User: The target is a carboxymuconolactone decarboxylase-like domain-containing protein from Gammaproteobacteria.

Target sequence: MKHIPLLEKDDIEDPEFKEFWENYRFDLALFHVWAHVPKAFKAYTAFNRTIWEEEEDGFPMLLKEMAVVQASVLGNSSYEWGNHGASMVRRGGTQEQLDALIAGEADSDLFDDTEKLVIKFATEVVIDAKPSEETLTAMAELYSNKQISQLVWAICAYMTNSRFANLGGCELGDDEDYGMFSLGRKT

Starting minibinder: SKGLDELTDEEYDELVVMFNEYRRAWRKMMKEGTPEAKAAHDAALKAVTGKYPSAYEDFEMEFEAFV

Predicted starting complex, target first:
Amino acid sequence: MKHIPLLEKDDIEDPEFKEFWENYRFDLALFHVWAHVPKAFKAYTAFNRTIWEEEEDGFPMLLKEMAVVQASVLGNSSYEWGNHGASMVRRGGTQEQLDALIAGEADSDLFDDTEKLVIKFATEVVIDAKPSEETLTAMAELYSNKQISQLVWAICAYMTNSRFANLGGCELGDDEDYGMFSLGRKT
Amino acid sequence: SKGLDELTDEEYDELVVMFNEYRRAWRKMMKEGTPEAKAAHDAALKAVTGKYPSAYEDFEMEFEAFV
Repeated sequence: MKHIPLLEKDDIEDPEFKEFWENYRFDLALFHVWAHVPKAFKAYTAFNRTIWEEEEDGFPMLLKEMAVVQASVLGNSSYEWGNHGASMVRRGGTQEQLDALIAGEADSDLFDDTEKLVIKFATEVVIDAKPSEETLTAMAELYSNKQISQLVWAICAYMTNSRFANLGGCELGDDEDYGMFSLGRKT
Repeated sequence: SKGLDELTDEEYDELVVMFNEYRRAWRKMMKEGTPEAKAAHDAALKAVTGKYPSAYEDFEMEFEAFV
């Protein structure tokens, strides 16, 4: 077995879970991996929403996307770096910056010193399981403990999401039929 | 411009079609990396953001939270 199967909505027997899933305006290949465990699906989608809720005193959203893209590249998930790459560019990143992250060129002159620090922080969290003392000290000069914690929540969530995408064999482009918004307004 | 909840049902369905075409063009640009795919992506993005700028942002925020 190369991957676990993507669970189809029509195979859901629990009507409450089926309705919960059908209330989303869109579908995702990743939902079909998470659906094997309905309680985890419900809790984890609620948790993922909190990562992307913007707060006045929160970690900056563009830099969070750069860290998430870096975590997704390190997680070998074209599904995640592809989708969050689009979000990064929408939030003000450049296509050249995205291409550099995908190519593993995070220390490129395309990034300013703050962007390089955040990408390095994400790399150390993913690879070394902890930021180095030097990197954490530099982050603490710029960001509050709340902001650093929010960033780590995002990095670790996308380590998780990348692993689930890999478990289900989700790749960039697999969402052509899944990742589309559904016609017809939800009530 | 109108937010998502202010659209008529016809406008909502048009937004869905335009947003889905934009996302398809984006995925093609990422896979192929050609100037033609980039141009198609840029045109599709300009079309949806030009017509539904606020509702487009609502869709992007929902999508971002779960991918």

Expert: All structures here, and all judgments of whether binding rises, falls or holds, are computed rather than measured.

User: What does leucine in place of the binder's Phe66 do?

Expert: Phe66, in helix 3, touches target Tyr24, Phe26, Phe31, Thr45 and Arg49. The variant is a better predicted binder and becomes the best design so far. Leucine keeps only the aromatic partners, while binder Ala65 gains target Arg49 and binder Val67 gains target Tyr79. The end of the chain may settle more comfortably.

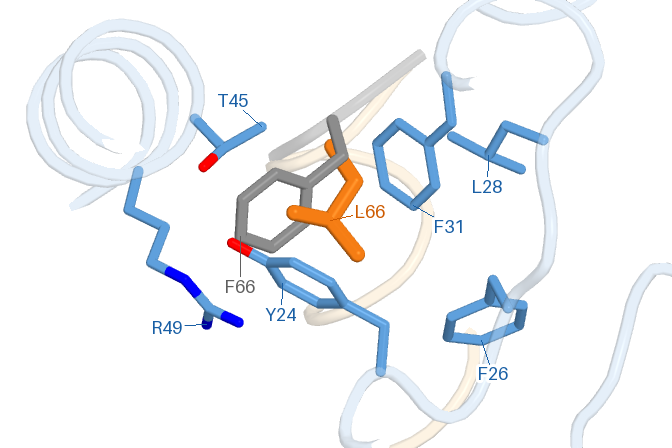
Leucine (orange) in place of Phe66 (gray), with target residues in blue, including Tyr24, Phe26 and Phe31. Dashes in these pictures mark polar contacts in a single prediction; the text counts only contacts that most of the models share.

User: And threonine in place of Trp26?

Expert: This helix 1 tryptophan lies against target Gly85, Ala86 and Leu98. Computed binding goes down sharply. Threonine makes no lasting target contact, probably because it is too short to reach the surface that the broad ring covers.

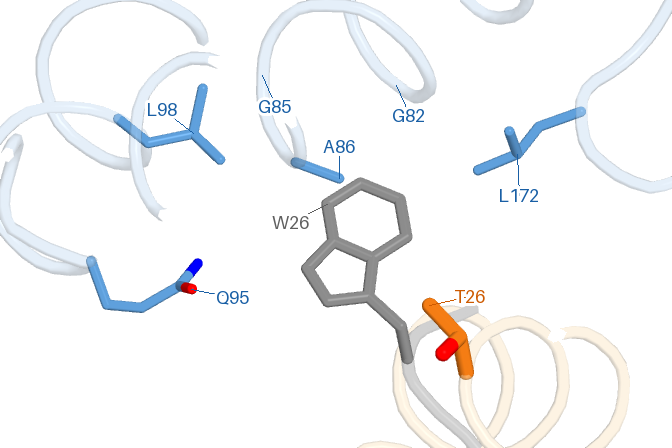
Threonine in place of Trp26, with target Gly85, Ala86 and Leu98.

User: What about tryptophan in place of Phe63?

Expert: From helix 3, Phe63 meets target Phe26, Leu28, Asn83 and Met180. Predicted binding is about the same, so phenylalanine stays. Tryptophan keeps those partners and adds target Asp175, apparently to little benefit.

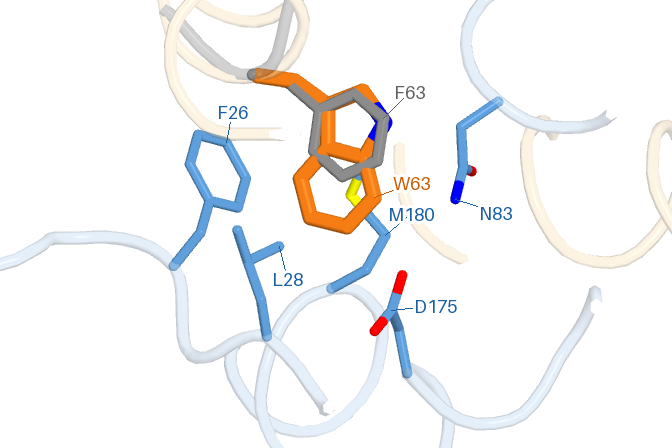
Tryptophan in place of Phe63, with target Phe26, Leu28 and Asp175.

User: How does leucine in place of Val67 fare?

Expert: Val67, the binder's last residue, touches target Leu28, Tyr79, Asn83 and His84. This is a large predicted loss. Leucine has the same neighbors, but binder Phe63 loses target Asn83 and binder Val16 loses target Leu183. Its shape may shift the binder, though the contacts hardly explain so large a drop.

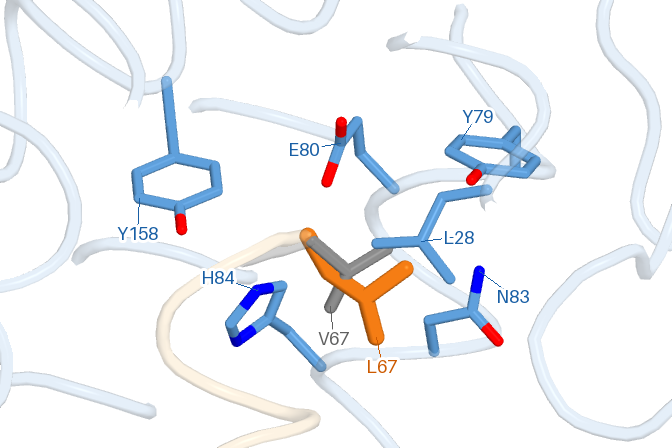
Leucine in place of Val67, with target Leu28, Tyr79, Asn83 and His84.

User: And threonine in place of Glu64?

Expert: Glu64, in helix 3, forms salt bridges with target Arg90 and Arg91 and touches Trp52 and Ser87. The replacement is expected to reduce affinity. Threonine retains only Trp52. Losing the bridges probably outweighs any relief from repulsion by nearby target Glu65.

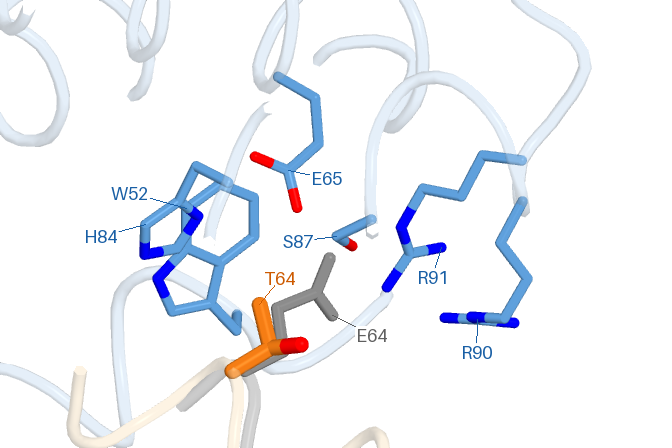
Threonine in place of Glu64, with target Trp52, Arg90 and Arg91.

User: What happens with arginine in place of Glu6?

Expert: Glu6 sits in a loop without a stable target partner. Computed binding holds level. Arginine finds no partner either, which likely explains why reversing the charge matters little.

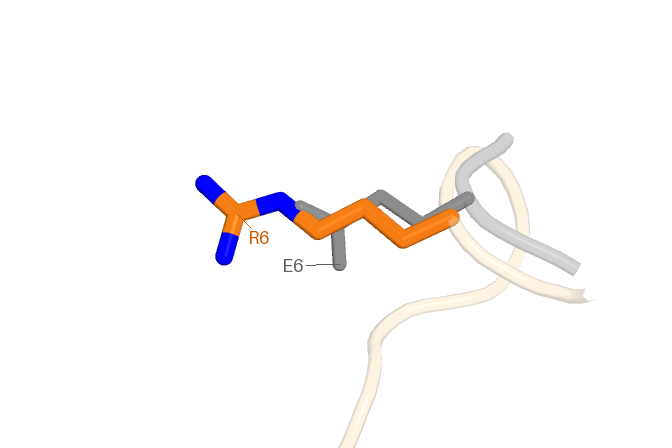
Arginine in place of Glu6, with no target residue close enough to draw.

User: What about leucine in place of Phe63?

Expert: The phenylalanine still contacts target Phe26, Leu28, Asn83 and Met180. Computed binding goes up, making this, with Leu66, the best design so far. Leucine keeps Phe26 and Met180, while binder Val67 leaves target Tyr79 and gains backbone hydrogen bonds to target His84 and Tyr158. A smaller side chain may let the terminus seat better.

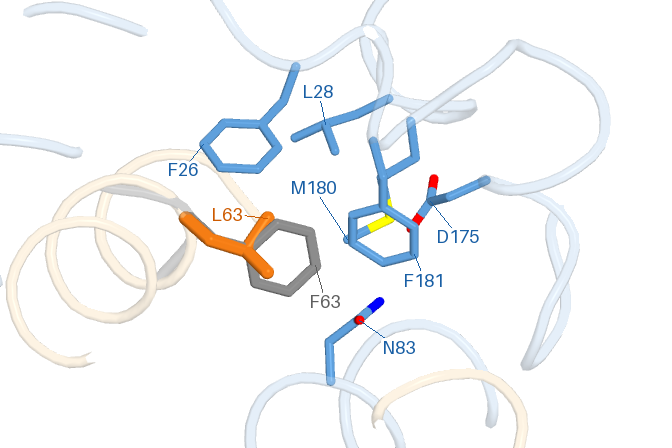
Leucine in place of Phe63, with target Phe26, Leu28 and Met180.

User: And tyrosine in place of Met30?

Expert: Met30, in helix 1, touches target Leu98. Expected affinity is essentially unchanged, and methionine stays. Tyrosine adds contacts with target Trp81 and Ile102 and hydrogen bonds to Gln95 and Asp99. The cost of taking polar groups out of water may offset these additions.

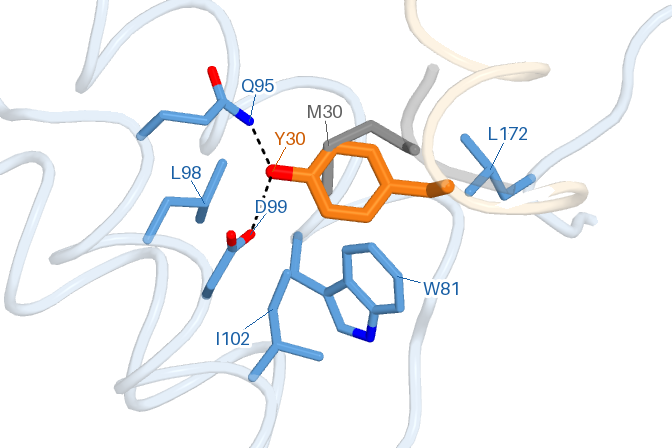
Tyrosine in place of Met30, with target Trp81, Gln95, Leu98 and Asp99.

User: What does tyrosine in place of Asp13 do?

Expert: Asp13, in helix 1, has no persistent target contact. The prediction is a tie, so aspartate remains. Tyrosine reaches target Met180 and Leu183, but binder Trp26 loses target Gly85, Gln95 and Leu98. One end of the helix may gain at the other's expense.

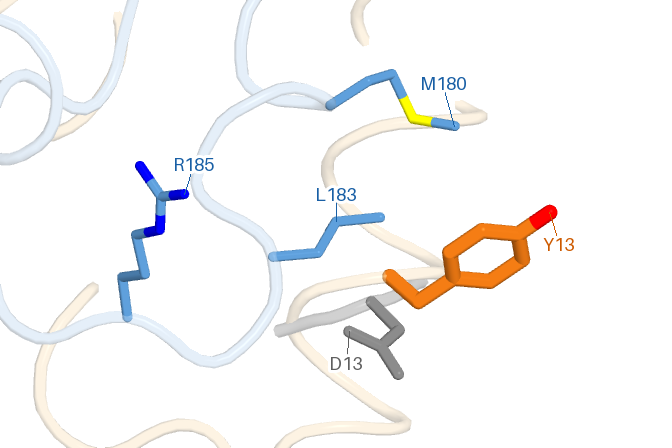
Tyrosine in place of Asp13, with target Met180, Leu183 and Arg185.

User: How about glutamine in place of Glu62?

Expert: Glu62, in helix 3, forms a salt bridge with target Arg25 and touches Phe26. Computed binding barely moves. Glutamine keeps Phe26 and hydrogen bonds to Arg25, suggesting that the charge is dispensable.

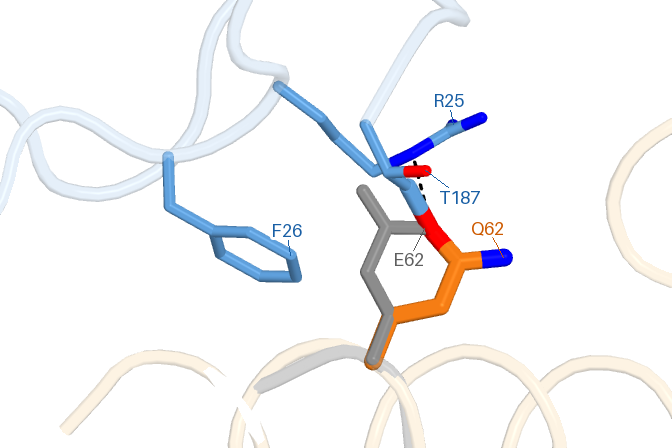
Glutamine in place of Glu62, with target Arg25 and Phe26.

User: And asparagine in place of Arg27?

Expert: Arg27, in helix 1, rests against target Leu172 and Gly173 and forms a salt bridge with Glu176. The replacement is a predicted gain and joins both leucines in the best design so far. Asparagine keeps Gly173 and hydrogen bonds to Glu176, while binder Leu63 gains target Leu28. A short polar side chain may be less costly to hold still than a flexible arginine.

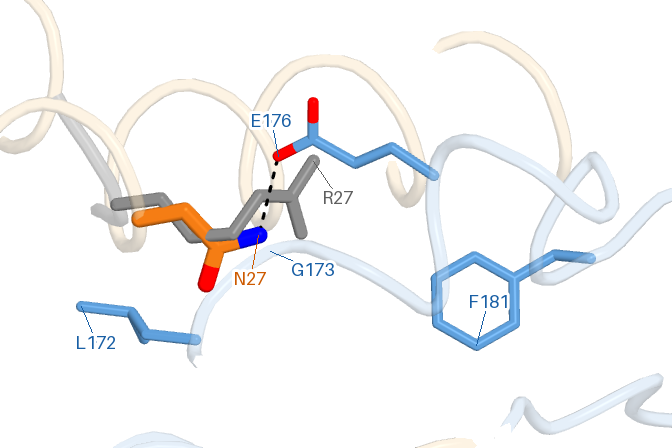
Asparagine in place of Arg27, with target Leu172, Gly173 and Glu176.

User: What about tyrosine in place of Leu66?

Expert: Leu66 now touches target Tyr24 and Phe31. The variant is a comparable predicted binder, so leucine stays. Tyrosine keeps both, reaches target Thr45 and hydrogen bonds to Arg49. That bond might compensate for accommodating a ring, so size alone seems not to explain phenylalanine's poorer showing.

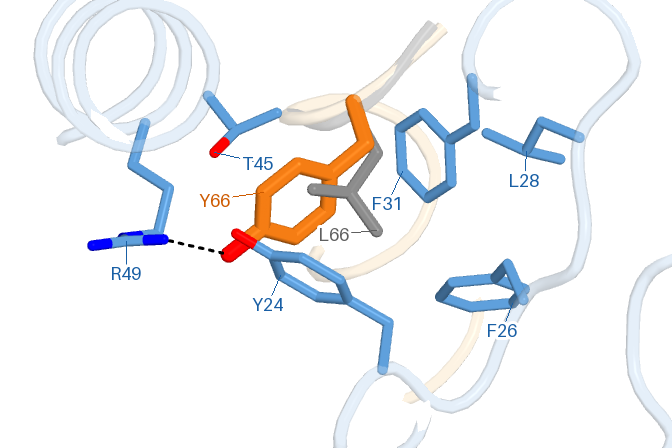
Tyrosine in place of Leu66, with target Tyr24, Phe31, Thr45 and Arg49.

User: And threonine in place of Tyr12?

Expert: Tyr12, in helix 1, hydrogen bonds to target Arg25 and touches Arg185. The change is expected neither to help nor to hurt. Threonine loses these contacts, and binder Leu7 and Asp9 also release Arg185, suggesting that this patch contributes little.

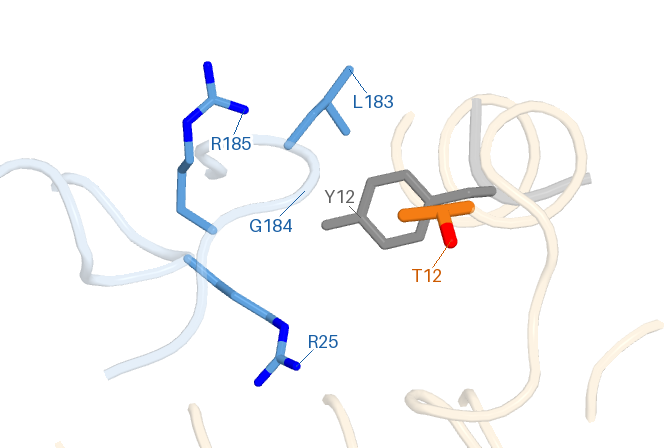
Threonine in place of Tyr12, with target Arg25 and Arg185.

User: How does asparagine in place of Val67 fare?

Expert: Val67 now touches target Leu28, Asn83 and His84, with backbone hydrogen bonds to His84 and Tyr158. Predicted affinity stays similar, and valine is kept. Asparagine preserves the backbone bonds and adds a side-chain hydrogen bond to His84. Its polarity may suit this partly polar site better than leucine's hydrophobic bulk, although leucine is assessed in an earlier design.

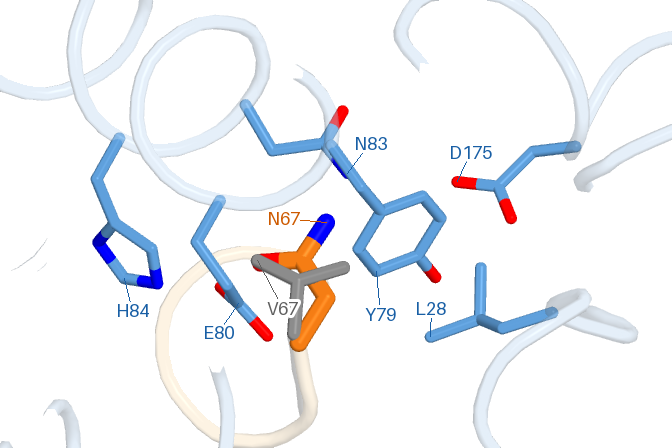
Asparagine in place of Val67, with target Leu28, Asn83 and His84.

User: What about glutamine in place of Ala65?

Expert: Ala65, in helix 3, lies against target Arg49 and Trp52. There is no clear predicted gain or loss. Glutamine keeps only Arg49, while the backbone of binder Glu64 gains a hydrogen bond to Trp52, perhaps an even trade.

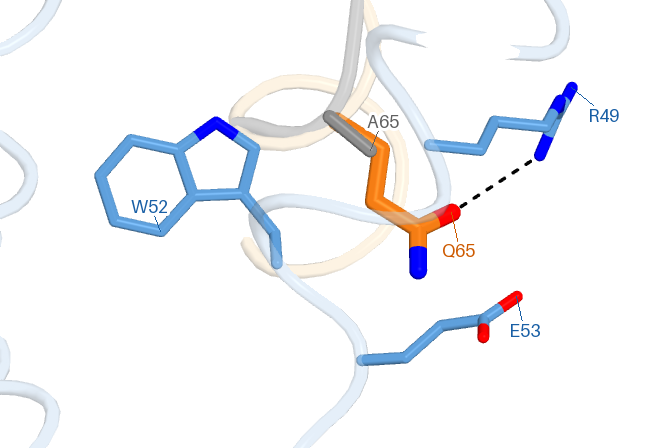
Glutamine in place of Ala65, with target Arg49 and Trp52.

User: And glutamate in place of Thr8?

Expert: This loop threonine only grazes target Arg185. Modelled binding is much the same. Glutamate makes no sustained contact, and there is probably little here to lose.

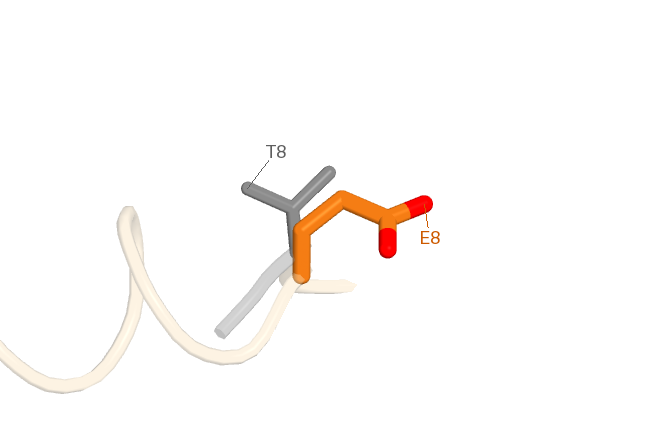
Glutamate in place of Thr8, with no target residue near enough to draw.

User: What does methionine in place of Tyr12 do?

Expert: Tyr12 still hydrogen bonds to target Arg25 and touches Arg185. Computed binding stays about level. Methionine merely brushes Arg25, and binder Leu7 loses its backbone bond to Arg185. As with threonine, these contacts appear expendable.

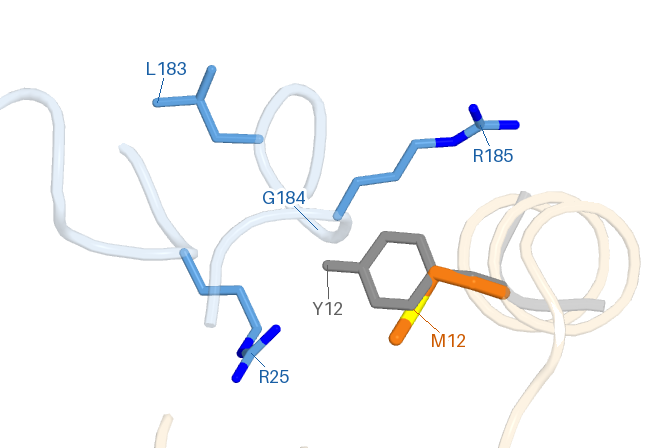
Methionine in place of Tyr12, with target Arg25 and Arg185.

User: Which design ranks best overall?

Expert: The variant with asparagine in place of Arg27 and leucine in place of both Phe63 and Phe66. It is a far better predicted binder than the start, and its interface is modelled with confidence.

Its sequence: SKGLDELTDEEYDELVVMFNEYRRAWNKMMKEGTPEAKAAHDAALKAVTGKYPSAYEDFEMELEALV

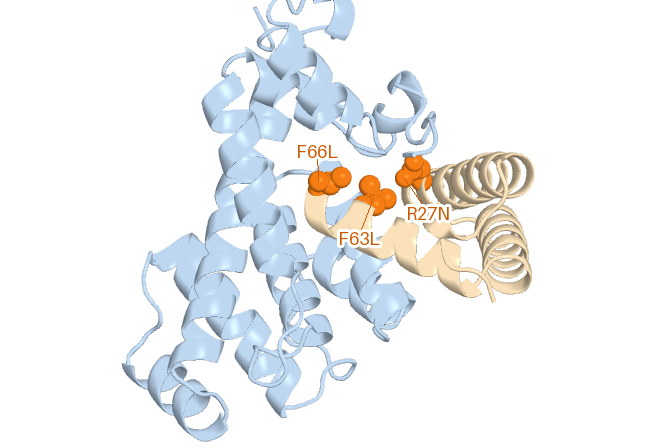
The whole final complex, with the target pale blue, the binder pale orange and the side chains that differ from the start as orange spheres.

User: What does this target want from a binder?

Expert: The predictions favor an interface carried by helices 1 and 3. On helix 1, they favor a broad tryptophan at 26, over target Gly85, Ala86 and Leu98, and a short polar asparagine at 27, beside target Glu176. On helix 3, they favor glutamate at 64 for target Arg90 and Arg91, leucine over aromatic rings at 63, and leucine or tyrosine at 66 against target Tyr24 and Phe31. Valine or asparagine suits position 67, with its backbone bonded to target His84 and Tyr158.

They argue against threonine at 26 or 64 and leucine at 67. Binder positions 6, 8, 12, 13, 30, 62 and 65 tolerate the replacements tried without improving, so extra contacts alone do not ensure higher predicted affinity.